Designing an antibody Fv against antibiotic biosynthesis monooxygenase

How can a binder cover exposed hydrophobic side chains when charged ones lie right beside them? That is the problem posed by this largely helical site on antibiotic biosynthesis monooxygenase from Pseudomonadota, where isoleucine, valine and phenylalanine mingle with glutamate and arginine. Every structure and effect described here is a computational prediction, with no experimental confirmation.

Target sequence: MSNSVKIIAILTARPGKAEALGTLLDSMVAPSRAEPGNLRWDVWQDQNDPGLFVLDELYTDGEAVIAHRETPHFRNYFSKINDLAERTALVLGSVHVA

Starting Fv: VH: QVQLQESGPGLVKPSETLSLTCTVSGFSMNEQPNHWVRQAPGKGLEWLGVISYDGFTVYNTPFTSRLTISVDTSKNQFSLKLSSVTAADTAVYYCARNDLSFEAHWGQGTLVTVSS VL: EIVLTQSPDFQSVTPKEKVTITCRASQSVGSNLHWYQQKPDQSPKLLIKHASELASGIPSRFSGSGSGTDFTLTINSLEAEDAATYYCQQKEYFPRTFGQGTKLEIK

Modelled complex:
């Protein structure tokens, strides 16, 4: 059984906030990918709604998730995200992953 | 304003389980991980472990077989259980966390004495 | 495990002097090194975050410097209230670790 952790975050920009949201998410990519336990940190955008984004995050284990949440870039992101978007995050373990 | 408060029995018999609760108020529980730290009388600070709001844990190596940290999100509480205690486990136990600006919040600490 | 070694273990100091405490890490922790002050019967209090950033409400006589493995806490013009034990902590790696402490007393 894999110890890896998947996080899917769904972000719907608040009215007038899609550009600011995109800028905040752009700022997260390089620092998050540089974390030792990060395996993926990708931003996806809905093809029909340009204010709807999905974060596809993958970590080696739960320790890596805790480390991510204690980084300065995560703290900055989390301090701003509720003003920019409605956020739903799913923390997932593997069931059948290829 | 975030406040943390440790509670639990101050006296535990050898070989039994030490059990403490940290209650967090004044802030949302699902933002930053919660840490447990202890300090034996006259000694330095010893990091015990951490738990995230969603239940991931990391324990300091000497404690991996005896330590359990858990969270009850409905009560804004974090719990520590340390099994098979000895006199060496006598210490002041702290819960602690940082807020999103990396300002530290520590409980007042609770002394647990392991004695017959 | 990252071992943090503080120096000195103990120092008796005169008010108004400049005090320097060092913390050396067994391997690089980048800037993820933090300083705490602890007075008797009190919880630790954060002084310096991320090697050099002053925590909220901390007097400007405190400063921190360093990166990688070698870090310094400086108290410019020591005051009587600064008598305490000082700890460095690294948060780059698990387990998180503290230095052994430096006790400052006023002469």
């Amino acid at each position: 059984m894999s110890n890896s952790v998947k996080i899917i975050a769904i972000l719907t920009a608040r009215p007038g906030k899609a550009e600011a949201l995109g800028t905040l998410l752009d700022s997260m990519v390089a620092p998050s990918r540089a974390e030792p336990g990060n395996l993926r940190w990708d931003v996806w955008q809905d093809q029909n709604d340009p204010g709807l984004f999905v974060l596809d995050e993958l970590y080696t284990d739960g320790e890596a998730v805790i480390a991510h949440r204690e980084t300065p870039h995560f703290r900055n992101y989390f301090s701003k995200i509720n003003d920019l978007a409605e956020r739903t995050a799913l923390v997932l373990g593997s069931v059948h992953v290829a | 304003q975030v406040q943390l408060q440790e509670s639990g029995p101050g006296l535990v018999k050898p070989s039994e389980t030490l059990s403490l609760t940290c209650t967090v108020s004044g802030f949302s529980m699902n933002e930053q991980p919660n840490h447990w730290v202890r300090q034996a009388p006259g000694k330095g600070l010893e990091w015990l472990g951490v738990i995230s709001y969603d239940g991931f844990t990391v324990y300091n190596t000497p404690f991996t077989s005896r330590l359990t940290i858990s969270v009850d999100t409905s009560k804004n509480q974090f719990s520590l259980k340390l099994s098979s205690v000895t006199a060496a486990d006598t210490a002041v136990y702290y819960c602690a966390r940082n807020d999103l600006s990396f300002e530290a919040h520590w409980g007042q600490g609770t002394l647990v004495t392991v004695s017959s | 495990e990252i071992v943090l070694t503080q120096s000195p273990d103990f120092q008796s100091v005169t008010p108004k002097e400049k005090v320097t405490i060092t913390c050396r890490a067994s391997q690089s922790v980048g800037s993820n090194l933090h300083w705490y002050q602890q007075k008797p019967d009190q919880s630790p209090k954060l002084l310096i975050k991320h090697a050099s950033e002053l925590a909220s409400g901390i007097p400007s006589r405190f400063s921190g410097s360093g990166s990688g493995t070698d870090f310094t806490l400086t108290i410019n013009s020591l005051e009587a209230e600064d008598a305490a034990t000082y700890y460095c902590q690294q948060k780059e790696y698990f387990p998180r670790t503290f230095g052994q402490g430096t006790k400052l007393e006023i002469k």

Binder residues carry H: for the heavy chain or L: for the light chain, and unprefixed residues belong to the target. Numbering is sequential along each chain.

At the start, H:Pro33, H:Val50, H:Ser52, H:Phe56 and L:Phe94 surround target Ile66. H:Asp54 pairs with Arg69 and L:Arg96 with Glu70, while H:Gln32, H:Leu100 and H:Phe102 lie against Arg75. Each mutant is compared with the parent sequence, meaning the best design so far.

1. Hypothetically, would L:Phe94→Ile make this Fv worse at binding the target or better? Result: far worse, by prediction. In the parent, this CDR-L3 ring rests on Glu63, Ile66 and Ala67. The mutant cannot be placed reliably on the target, so its contacts are unknown. Isoleucine is also hydrophobic, which suggests that the ring's size or flat shape matters.

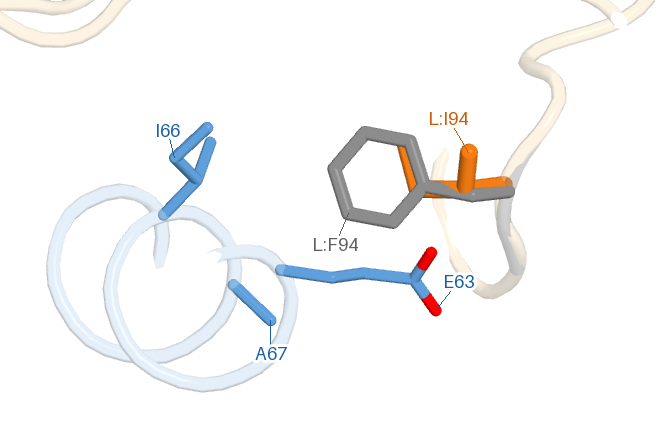
L:Phe94→Ile, laid onto the parent's pose, with the old side chain in gray, the new one in orange and target Glu63, Ile66 and Ala67 in blue. Here and below, any dashes link polar atoms that lie close in one sampled model; the text goes by what most predictions agree on, which may be fewer bonds.

2. Does H:Asn98→Met impair binding? Result: no, it improves predicted binding, and the mutant becomes the parent sequence. Both side chains at this CDR-H3 position only graze Arg75, so the contacts do not explain the gain. Methionine may support the loop better.

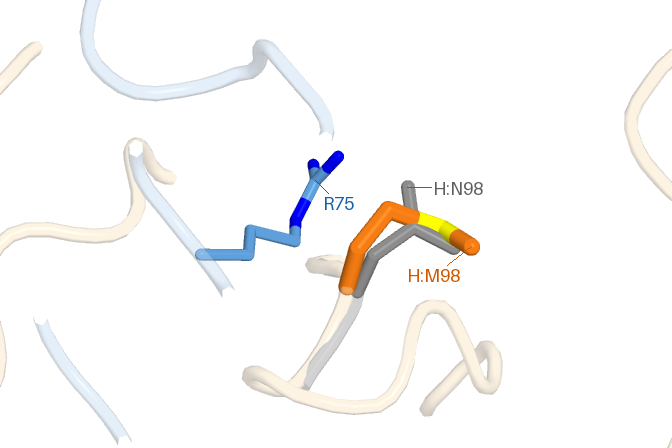
H:Asn98→Met beside target Arg75.

3. What impact does H:Met29→Asp have on binding strength? Result: predicted strength increases, and the substitution is carried forward. Methionine in CDR-H1 makes no lasting contact with the target, and aspartate just brushes Phe78. So light a touch explains little, but a negative charge may suit a site bearing several arginines.

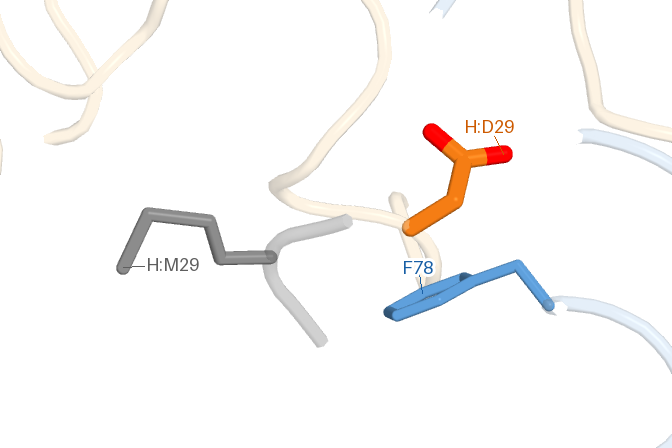
H:Met29→Asp near target Phe78, with the old binder laid onto the new pose.

4. Would H:Leu100→Trp make binding worse or better? Result: much worse in the prediction, so leucine stays. This CDR-H3 leucine sits against Arg75, Phe78 and Ser79. Tryptophan keeps those partners and adds Phe74, while H:Pro33, H:Met98 and H:Phe102 gain packing against Arg69, Arg75 and Thr71, respectively. Added contact need not mean a better fit, and the bulky indole may strain the loop.

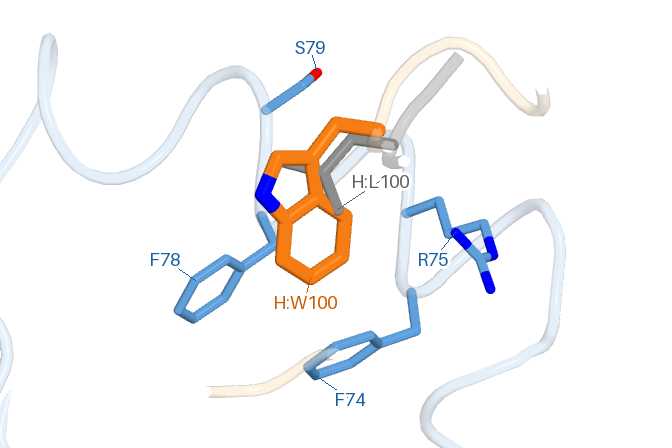
H:Leu100→Trp with target Phe74, Arg75, Phe78 and Ser79.

5. Does H:Val58→Arg impair binding? Result: yes, modelled binding is severely impaired. Valine in CDR-H2 lies against Glu63. Arginine keeps that contact and adds a salt bridge to it, while H:Pro33 gains contact with Arg69 and H:Asp54 with Val91. These gains do not account for the loss. Perhaps confining a long, charged side chain costs more than the ion pair repays.

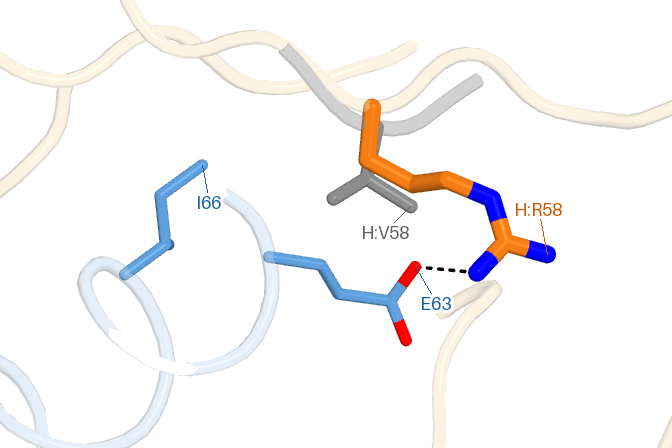
H:Val58→Arg with target Glu63 and Ile66.

6. How does H:Asn30→Asp affect binding strength? Result: computed strength increases, making this the new parent sequence. The CDR-H1 asparagine has no steady partner on the target, whereas aspartate lightly touches Phe74 and Phe78. The two side chains have nearly the same shape, so attraction to the target's arginines is a plausible cause, although this aspartate forms no salt bridge with them.

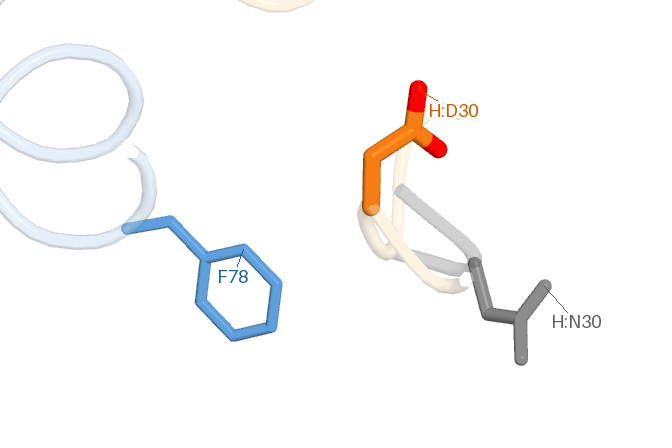
H:Asn30→Asp near target Phe78.

7. Would H:Gln32→Glu leave the Fv worse at binding or better? Result: it is predicted to be far worse. This CDR-H1 glutamine hydrogen-bonds to Arg75 and the backbone of Arg69. Glutamate loses both bonds and only skims Arg75. A new backbone hydrogen bond from H:Met98 to Arg75 and packing of H:Phe102 on Glu70 and Pro72 do not compensate. The position probably needs the amide's hydrogen-bond donor, which a carboxylate lacks.

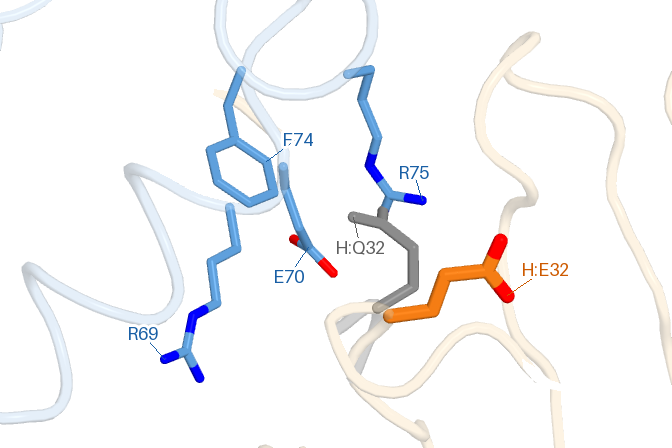
H:Gln32→Glu with target Arg69, Glu70, Phe74 and Arg75.

8. Does H:Pro33→Thr weaken binding? Result: yes, predicted binding falls sharply. Proline in CDR-H1 contacts both Ile66 and Glu70, while threonine hydrogen-bonds to Glu70 but leaves Ile66. H:Gln32 also loses its bond to Arg69 and H:Ser52 its contact with Ile66, though H:Met98 gains a backbone bond to Arg75 and H:Phe102 reaches Pro72. Proline's rigid ring may hold its neighbours in position.

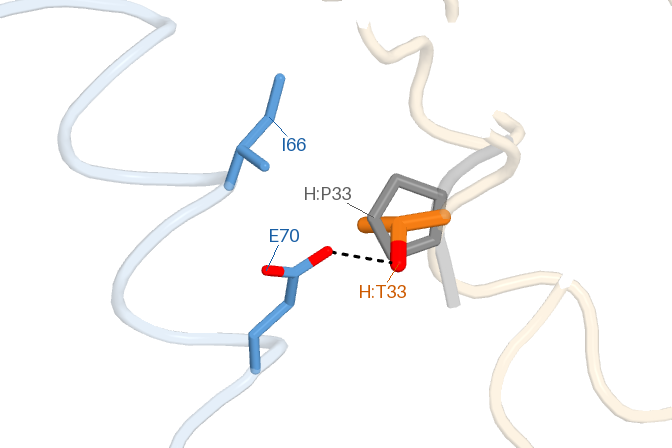
H:Pro33→Thr with target Ile66 and Glu70.

9. What does H:Asp54→Glu do to binding strength? Result: predicted strength is essentially unaffected, and the parent is kept. Either acid forms a salt bridge from CDR-H2 to Arg69, and the longer glutamate also reaches Val91. The charge appears to matter more than the exact length.

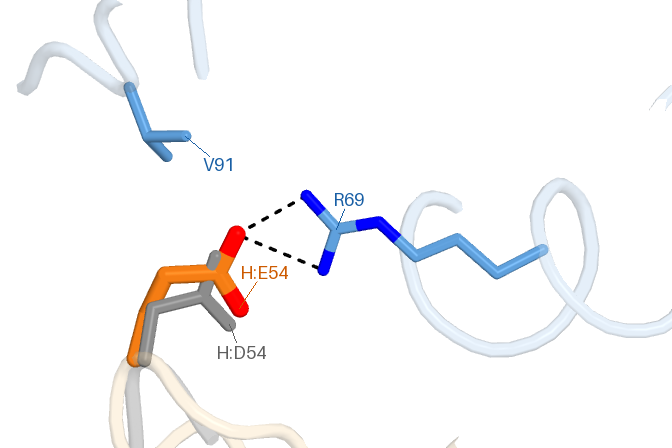
H:Asp54→Glu with target Arg69 and Val91.

10. Hypothetically, would L:Arg96→Asn make binding worse or better? Result: worse, as modelled. The CDR-L3 arginine forms a salt bridge with Glu70, which the shorter, neutral asparagine scarcely reaches. H:Ser52 also slips off Ile66, while H:Phe102 picks up Pro72. The missing ion pair is the likeliest cause.

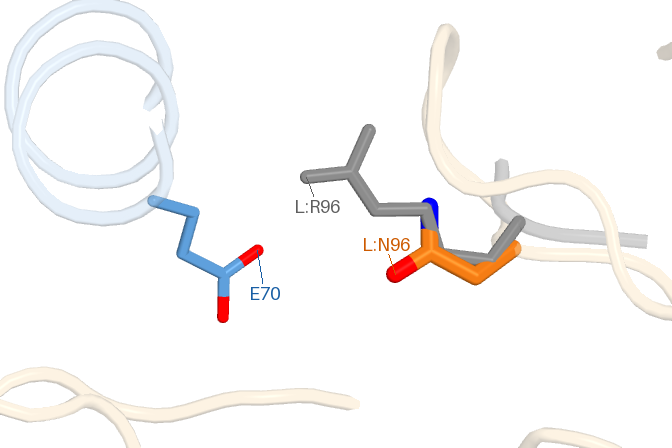
L:Arg96→Asn beside target Glu70.

11. Does H:Asp30→Phe impair binding? Result: yes, binding is predicted to suffer. Aspartate's faint contacts with Phe74 and Phe78 disappear, and the new ring settles against neither. Removing the negative charge may therefore cost something without bringing any aromatic packing in return.

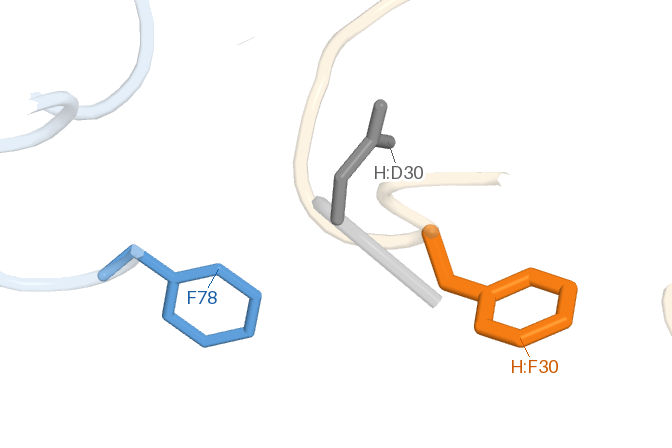
H:Asp30→Phe near target Phe78.

12. What is the impact of H:Ser28→Lys on binding strength? Result: computed strength is about the same, and serine stays. Neither residue makes a stable contact with the target. If CDR-H1 does benefit from negative charge, that preference seems not to extend to this position.

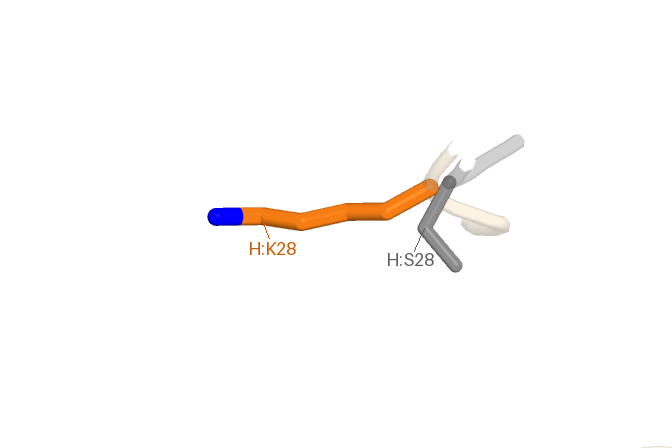
H:Ser28→Lys, with no target residue close enough to be drawn.

13. Would binding be worse or better with H:Ser52→Gln? Result: the prediction is far worse. The small CDR-H2 serine fits against Ile66, and glutamine touches both Ile66 and Arg69. The longer side chain may crowd a space bordered by the arginine that H:Asp54 engages.

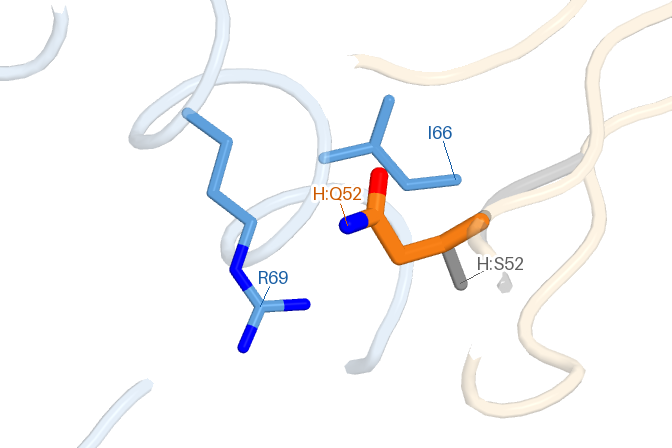
H:Ser52→Gln with target Ile66 and Arg69.

14. Is binding impaired by H:Asp30→Val? Result: yes, predicted binding is greatly impaired. Like phenylalanine, valine gives up the charge and the light contacts with Phe74 and Phe78. The contacts do not show why this loss is larger, but branching close to the backbone may disturb the loop.

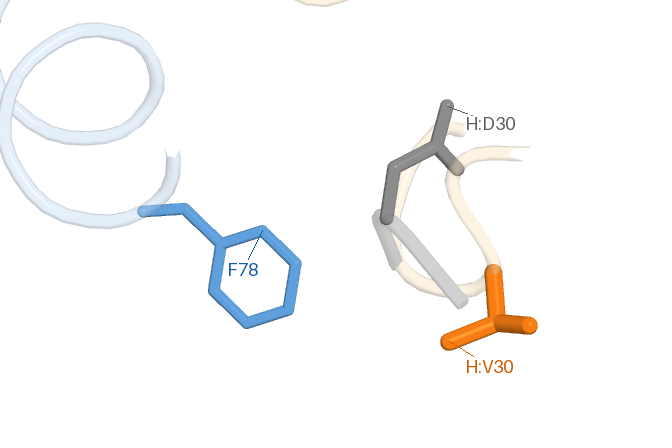
H:Asp30→Val near target Phe78.

15. How does binding strength respond to H:Thr57→Val? Result: modelled strength hardly changes, and the parent stands. These similarly shaped residues both make only glancing contact with Ile66 from CDR-H2, so the threonine hydroxyl seems to contribute little.

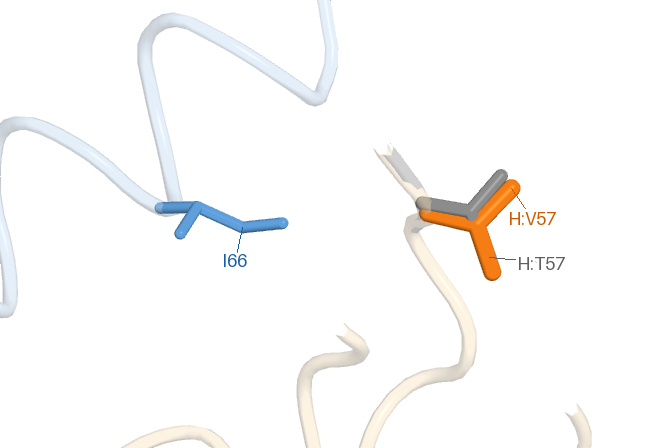
H:Thr57→Val near target Ile66.

16. Would H:Asp54→Tyr make the Fv bind worse or better? Result: far worse, by prediction. Tyrosine leans on Val91 but gives up the salt bridge to Arg69. Glutamate, which is tolerated, also reaches Val91 yet keeps the bridge, so the comparison points to the negative charge.

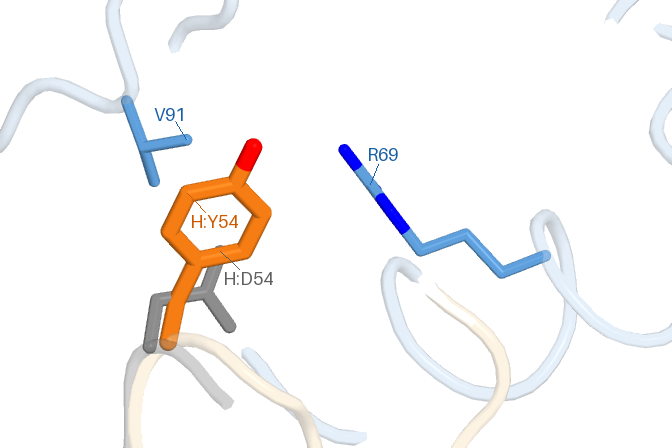
H:Asp54→Tyr with target Arg69 and Val91.

17. Does L:Phe94→Arg impair binding? Result: yes, computed binding drops steeply. Arginine retains contact with Glu63 but loses Ile66 and Ala67, and the Fv shifts on the target. H:Pro33, H:Ser52 and H:Tyr53 gain contacts with Arg69, but H:Ser52 leaves Ile66, and H:Glu31 loses the salt bridges it makes in the parent to Arg69 and Arg87. Together with the isoleucine mutant, this suggests that the aromatic ring helps seat the whole Fv.

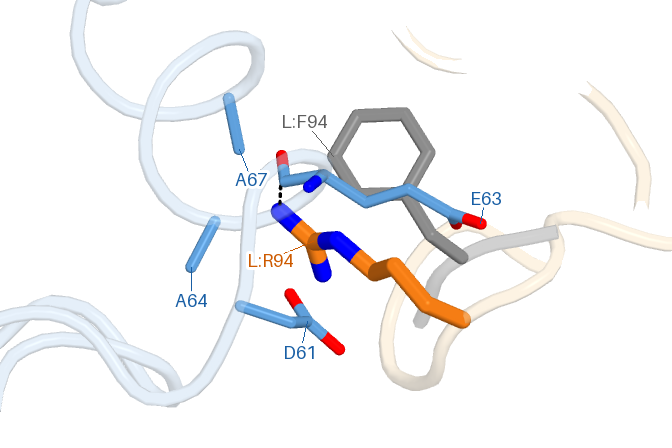
L:Phe94→Arg with target Asp61, Glu63, Ala64 and Ala67, the old binder laid onto the new pose.

18. What effect does H:Ser52→Leu have on binding strength? Result: predicted strength decreases, so serine is retained. Leucine adds Val65 and Arg69 to serine's contact with Ile66. Since a larger polar residue and a larger hydrophobic one both do worse, size is the likely constraint.

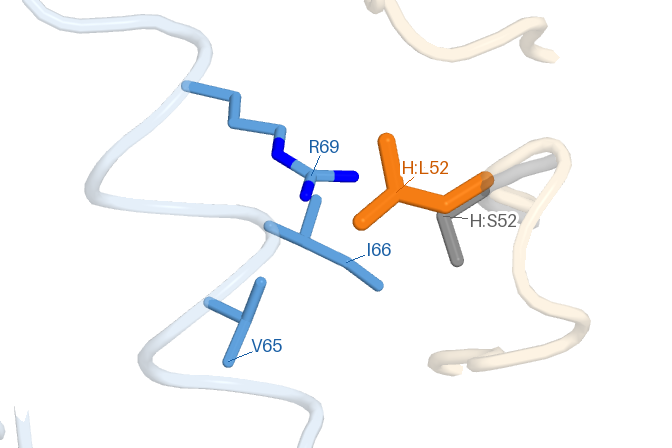
H:Ser52→Leu with target Val65, Ile66 and Arg69.

The best design in the series combines H:Met29→Asp, H:Asn30→Asp and H:Asn98→Met. It ranks far above the starting Fv in predicted binding, and its interface is modelled with confidence.

Final Fv: VH: QVQLQESGPGLVKPSETLSLTCTVSGFSDDEQPNHWVRQAPGKGLEWLGVISYDGFTVYNTPFTSRLTISVDTSKNQFSLKLSSVTAADTAVYYCARMDLSFEAHWGQGTLVTVSS VL: EIVLTQSPDFQSVTPKEKVTITCRASQSVGSNLHWYQQKPDQSPKLLIKHASELASGIPSRFSGSGSGTDFTLTINSLEAEDAATYYCQQKEYFPRTFGQGTKLEIK

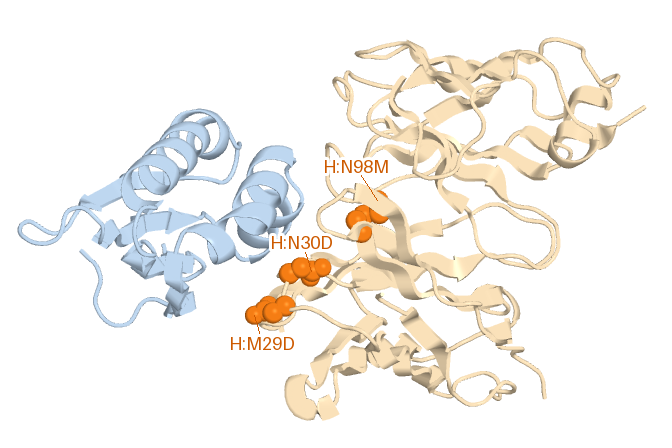
The whole final complex, with the target in pale blue, the binder in pale orange and the side chains that differ from the start as orange spheres.

What does this target want from a binder? The predictions favor a close-fitting cover over Ile66, made of H:Pro33, H:Val50, a small H:Ser52 and the aromatic rings of H:Phe56 and L:Phe94. Beside it, they favor partners for the target's charges: an acid at H:54 for Arg69, L:Arg96 and H:His35 for Glu70, and the neutral amide of H:Gln32 linking Arg75 to the backbone of Arg69. H:Glu31 pairs with Arg69 and Arg87, while H:Leu100 and H:Phe102 shelter Arg75. The roles of H:Glu31, H:His35, H:Val50, H:Phe56 and H:Phe102 rest on modelled contacts alone, since none is varied.

At the rim, the predictions favor aspartate at H:29 and H:30 and methionine at H:98, although these hardly touch the target. They disfavor extra bulk at H:52 and H:100, arginine at H:58, hydrophobic residues at H:30, and giving up the amide at H:32, the proline at H:33, the ring at L:94 or the charges at H:54 and L:96. An extra contact, even a salt bridge, is not enough on its own to improve predicted binding.